The target was a non-specific serine/threonine protein kinase from Asteraceae, possibly a single domain of it.

Target sequence: MVSSTSNSHIISLCTFLVCCYCYSCSAKDTITRGEFINDGDNYLESPGKKFRMGFFPHGNTTELRRYVGIWYTMDPKTIVWVGNRDKPVLDYTGVITVAEDGNFKVLNKDASVYFSTTTGNIAHYYINRRKFLYK

Starting minibinder: QTYTLRLSFEPEKGGQRITVQLTNGFRIIILKDDDDDDDDDDFFVFFYNSNGRLIEYFYIRRR

Every structure and effect described here was predicted by computer, not measured.

## Variant 1: F43V and Y57S

In the starting binder, Phe43 rested against the target's Tyr72 and Val80, while Tyr57 only grazed target Tyr125. The binder with F43V and Y57S was predicted to underperform the starting design. It could not be placed reliably on the target, so its new contacts were unknown. Valine may have been too short to cover the surface that the phenyl ring had reached.

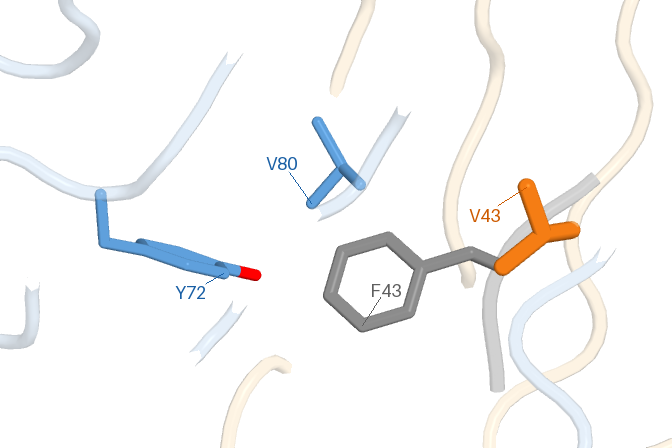
F43V beside target Tyr72 and Val80, with the old side chain in gray, the new one in orange and target residues in blue. Here and below, any dashes link polar atoms that lie close in one sampled model; only those that persist from model to model count as bonds in the text.

## Variant 2: L5Q and I18L

Binder Leu5 made a backbone hydrogen bond with target Ile31 and nestled against Val98 and Phe104, while binder Ile18 met target Phe51. Once L5Q and I18L were introduced, the modeled interaction weakened, and no dependable arrangement emerged. Glutamine's polar amide probably suited the oily surroundings of position 5 poorly, though the altered branching at 18 could have contributed.

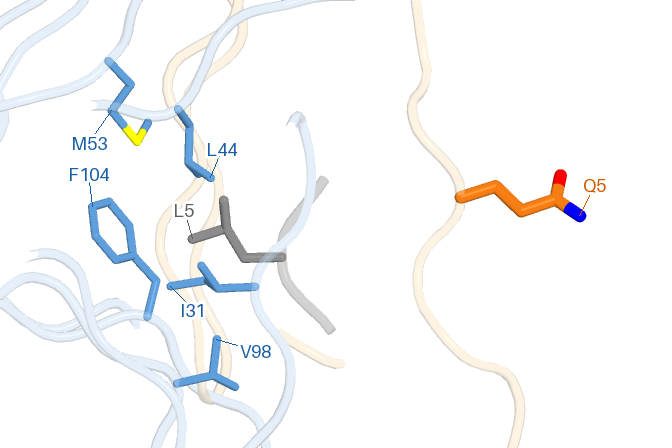
L5Q overlaid on the earlier design's pose, among target Ile31, Val98 and Phe104.

## Variant 3: L22V and I30L

On the binder's second strand, Leu22 touched target Asn103, Phe104 and Thr117; on its third, Ile30 touched target Val80 and Trp81. L22V and I30L were modeled together and appeared to impair binding. The resulting complex was too uncertain to inspect, but shortening one side chain and reshaping the other may have loosened the fit.

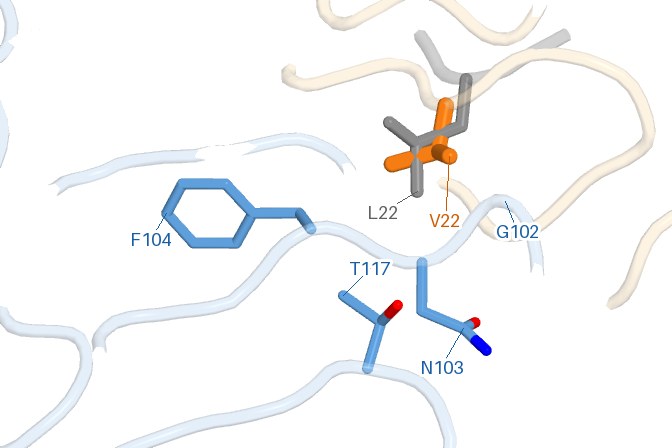
L22V near target Asn103, Phe104 and Thr117.

## Variant 4: L7Y and N24Q

Binder Leu7 paired its backbone with target Asp29 and lay against Leu44, Glu45, Ser46 and Arg52. In a binder loop, Asn24 hydrogen-bonded to target Asn103 and the backbone of Gly102. The binder with L7Y and N24Q was predicted to fall far short of the starting design, and it found no clear placement. Both replacements were larger, so crowding or misaligned hydrogen bonds were plausible causes.

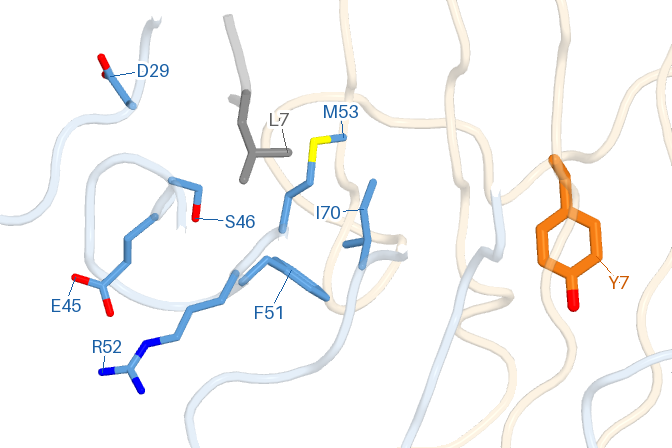
L7Y overlaid on the earlier design's pose, near target Asp29, Glu45, Ser46 and Arg52.

## Variant 5: R6I and F26N

Binder Arg6 brushed target Asp29 and Thr30, and binder Phe26 leaned on target Thr117. With R6I and F26N in place, the predicted interaction weakened. The geometry was unresolved, but asparagine may have given up the ring's packing without reaching far enough to make contacts of its own.

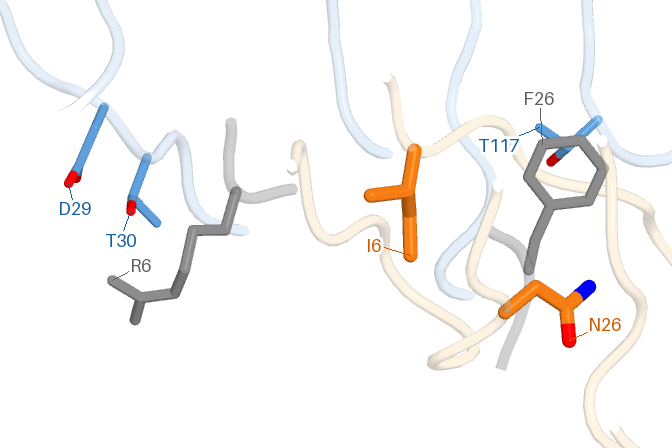
R6I and F26N overlaid on the earlier design's pose, with target Asp29, Thr30 and Thr117.

## Variant 6: E56T and Y57L

On the binder's fifth strand, Glu56 lay against target Tyr126, and its neighbor Tyr57 skimmed target Tyr125. Modeling E56T and Y57L appeared to leave binding about the same, so the starting design was retained.

Binder Thr56 just reached target Ala123, binder Leu57 had no lasting partner, and binder Ile30 lost target Val80. Neither original side chain seemed essential here.

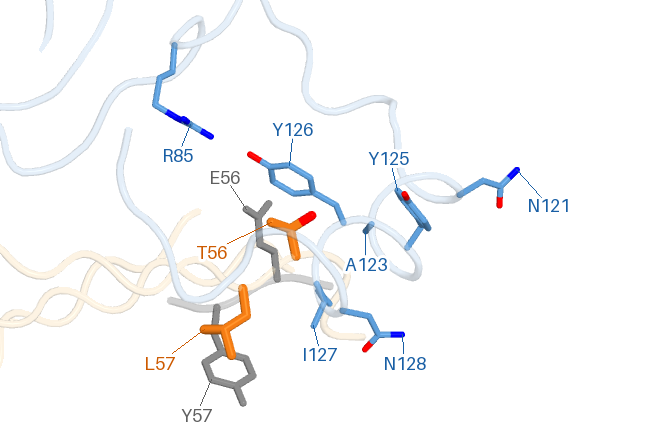
E56T and Y57L beside target Ala123, Tyr125 and Tyr126.

## Variant 7: F9I and Q16L

Binder Phe9 covered target Lys50 and Phe51, while binder Gln16 made glancing contact with target Phe51 and Tyr72. The binder with F9I and Q16L was computed to underperform the starting design. With no trustworthy structure, contacts could not explain the result. Branched isoleucine may have fitted awkwardly, or position 16 may have preferred a polar residue.

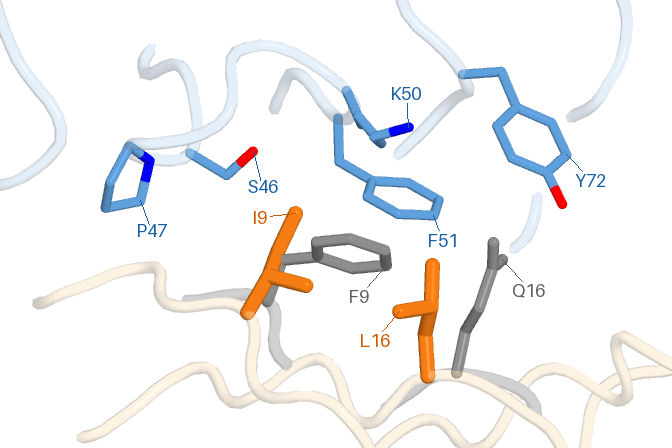
F9I and Q16L near target Lys50, Phe51 and Tyr72.

## Variant 8: L5Q and E56Y

This variant again replaced binder Leu5, which sat against target Val98 and Phe104, now together with binder Glu56, which touched target Tyr126. Once L5Q and E56Y were introduced, the computed interaction weakened, and the binder's position was uncertain. L5Q was never tested alone, but two setbacks with different partners suggested that position 5 needed a hydrophobic side chain.

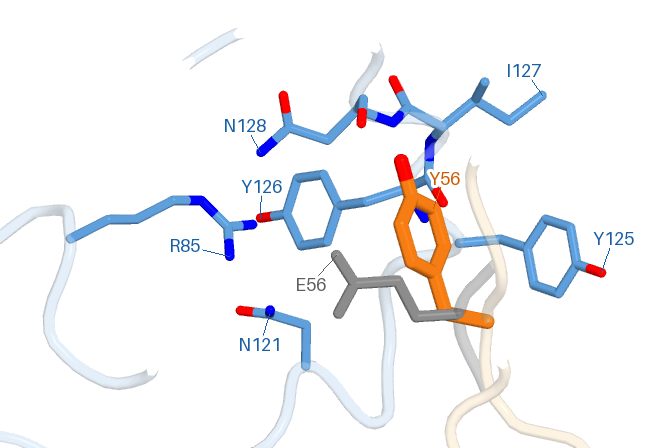
E56Y overlaid on the earlier design's pose, near target Tyr125, Tyr126 and Ile127.

## Variant 9: V20I and F26Q

Binder Val20 touched target Met53, and binder Phe26 rested on target Thr117. V20I and F26Q were modeled together and appeared to enhance binding greatly, making this the best design so far.

Binder Ile20 kept target Met53 and also reached Ile70, Trp81 and Phe104. Binder Gln26 hydrogen-bonded to target Asn103 and Thr117, including the latter's backbone. Elsewhere, binder Leu5 gained target Met53, while binder Leu22 and Asn24 lost their links to target Asn103.

Isoleucine's extra carbon probably filled spare hydrophobic space, and glutamine may have reached polar partners that the shorter asparagine of variant 5 could not. Their contributions could not be separated, and both were carried forward.

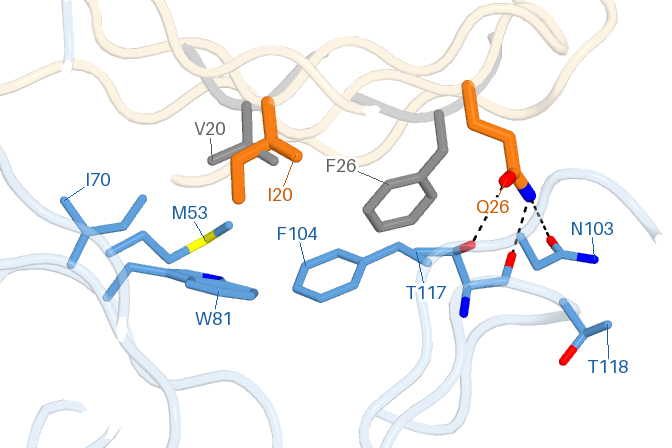
V20I and F26Q among target Met53, Ile70, Trp81, Asn103, Phe104 and Thr117.

## Variant 10: F9A and F58Y

In the updated binder, Phe9 contacted target Lys50 and Phe51, and binder Phe58 contacted target Ile122 and Ala123. The binder with F9A and F58Y was predicted to outbind the best design so far, and both replacements were kept.

Binder Ala9 still touched target Phe51, now joined by binder Gln16. Binder Tyr58 hydrogen-bonded to target Trp81 and Arg85. Its added hydroxyl may have helped, and a large ring was apparently unnecessary at position 9.

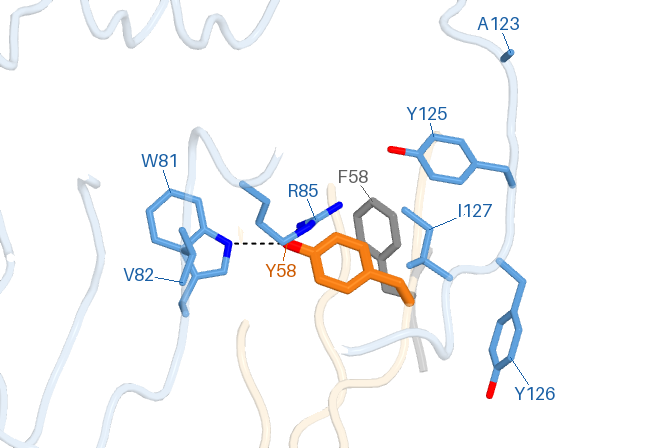
F58Y near target Trp81, Arg85 and Ala123.

## Variant 11: K32L and Y57L

By now binder Lys32 only grazed target Tyr72, while binder Tyr57 lay against target Tyr126. After K32L and Y57L were introduced, the predicted interaction remained essentially unaltered, and neither was kept.

Binder Leu32 gained target Phe51 and Val80, but binder Leu57 made no consistent contact, and binder Tyr58 lost its hydrogen bond to target Arg85. Gains and losses may have canceled.

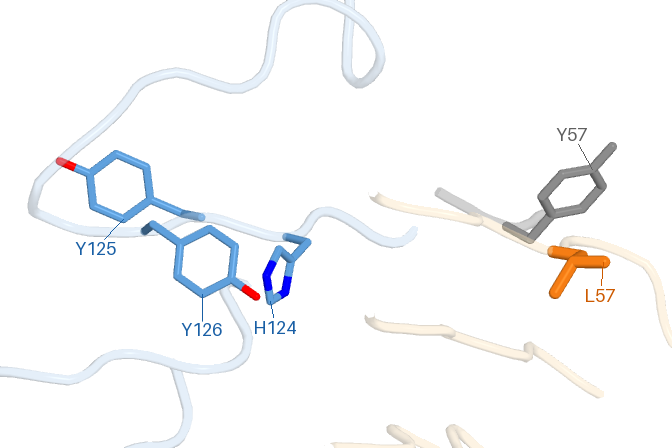
Y57L beside target His124, Tyr125 and Tyr126.

## Variant 12: I55T and I60Q

The binder's Ile55 and Ile60 touched target Ile122 and Arg130, respectively. Modeling I55T and I60Q appeared to enhance binding, and this became the best design so far.

Binder Thr55 only skimmed the target loop from Ile122 to His124. Binder Gln60 settled against target Trp81 and Leu133 and hydrogen-bonded to the backbone of Val82. Binder Glu56 gained a salt bridge with target Lys131, although the bond from binder Tyr58 to target Arg85 disappeared. Glutamine's ability to pack along its length and bond at its tip offered a likely reason, but I55T may have shared the credit.

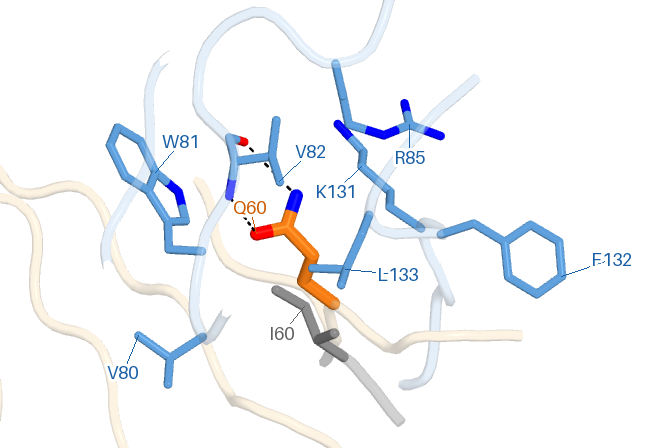
I60Q among target Trp81, Val82 and Leu133.

## Variant 13: A9G and R62Y

Binder Ala9 touched target Phe51, and binder Arg62 rested on target Leu133. The binder with A9G and R62Y was expected to underperform the best design so far and was set aside.

Binder Gly9 made only faint contacts, while binder Tyr62 met target Ile79 and hydrogen-bonded to target His58. The salt bridge to target Lys131 vanished, as did a backbone bond between binder Tyr59 and target Arg129. Flexible glycine may have loosened the first strand, or tyrosine may have pulled the fifth out of line.

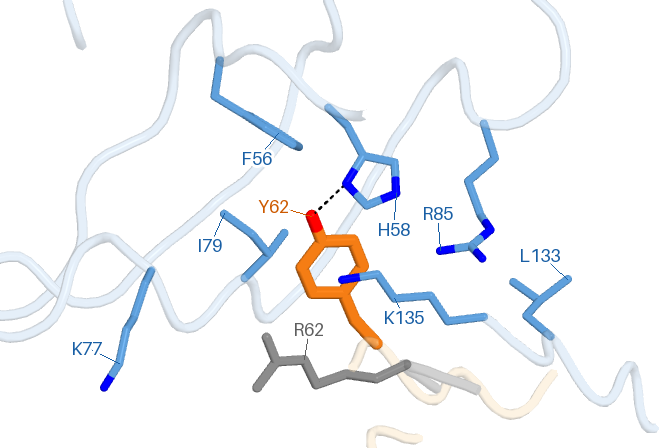
R62Y near target His58, Ile79 and Leu133.

## Variant 14: Q16D and I18V

The binder's Gln16 and Ile18 both touched target Phe51, and Ile18 also reached target Ile70. With Q16D and I18V introduced, the modeled interaction stayed about the same, and the pair was not adopted.

Binder Val18 kept both partners, and binder Asp16 formed a salt bridge with target Lys50. Binder Glu56, however, lost its bridge to target Lys131, perhaps offsetting the gain.

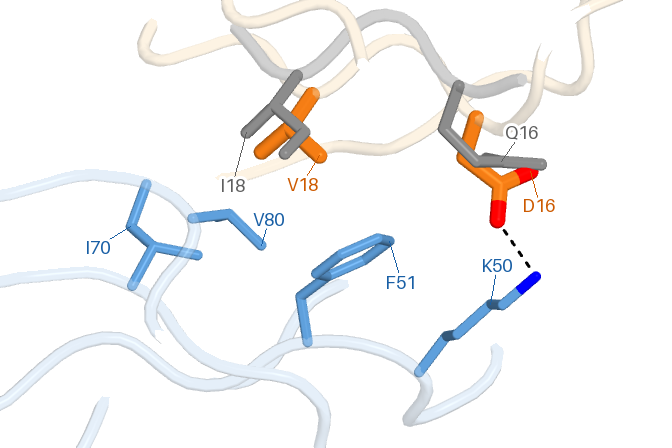
I18V and Q16D beside target Lys50, Phe51 and Ile70.

## Variant 15: I28F and N49T

Binder Ile28 sat against target Trp81 and Phe104, while binder Asn49 brushed target Gly120 and Asn121. When modeled, I28F and N49T appeared to impair binding, and both were dropped.

Binder Phe28 kept target Trp81 but exchanged Phe104 for Phe115 and Thr117, and binder Thr49 had no stable partner. Binder Leu5 also lost target Met53, suggesting that the bulky ring had disturbed the neighboring packing.

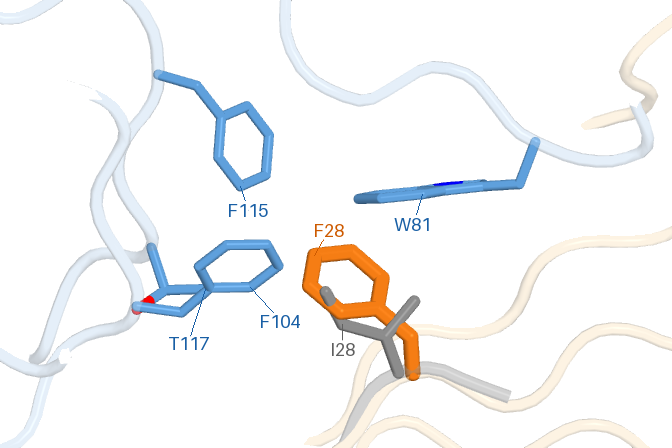
I28F among target Trp81, Phe104, Phe115 and Thr117.

## Variant 16: Q16D and R61K

Binder Gln16 touched target Phe51. Binder Arg61 paired its backbone with target Lys131 and Leu133, but sat near the like charge of target Arg130. The binder with Q16D and R61K was predicted to roughly match the best design so far and did not replace it.

Binder Asp16 again bridged to target Lys50, while binder Lys61 held no steady contact and binder Tyr59 lost its backbone bond to target Arg129. A looser fifth strand may have balanced the new charge pair.

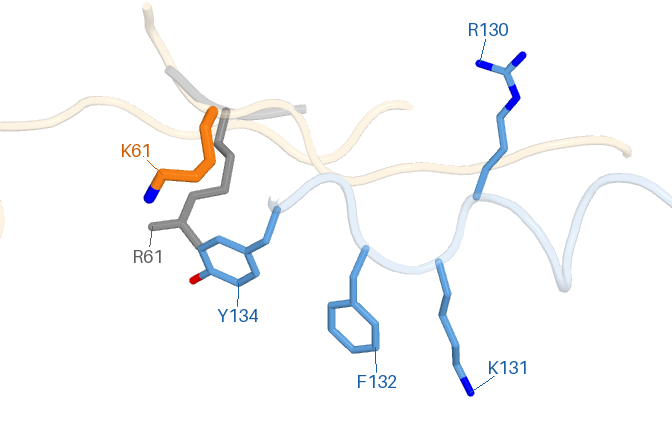
R61K near target Arg130, Lys131 and Phe132.

## What this target wants from a binder

The best design overall was variant 12, which carried F9A, V20I, F26Q, I55T, F58Y and I60Q and was predicted to bind far better than the start.

Final sequence: QTYTLRLSAEPEKGGQRITIQLTNGQRIIILKDDDDDDDDDDFFVFFYNSNGRLTEYYYQRRR

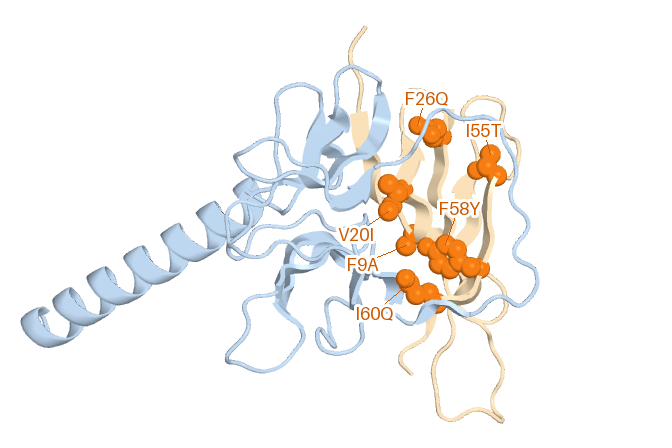
The final complex, with the target in pale blue, the binder in pale orange and side chains that differ from the start as orange spheres.

The predictions favored a binder held by backbone hydrogen bonds at both ends. Its Tyr3, Leu5 and Leu7 paired with target Arg33, Ile31 and Asp29, and its Tyr59 and Arg61 with target Arg129, Lys131 and Leu133. Aliphatic side chains at binder positions 5, 18, 20, 22, 28 and 30 covered the hydrophobic surface formed by target Phe51, Met53, Ile70, Trp81 and Phe104.

Around that surface, the favored design had glutamines at binder positions 26 and 60, both reaching the target backbone, and tyrosine at 58, although its initial hydrogen bonds did not persist. Alanine sufficed at 9, and positions 56 and 57 tolerated some change.

Because replacements came in pairs, the warnings are tentative. The predictions argued against a polar residue at binder position 5, aromatic bulk at 7, 28 or 62, glycine or isoleucine at 9, asparagine at 26, and shrinking 22 or 43 to valine. They favored a closely fitted hydrophobic center, edged by polar side chains long enough to reach their partners.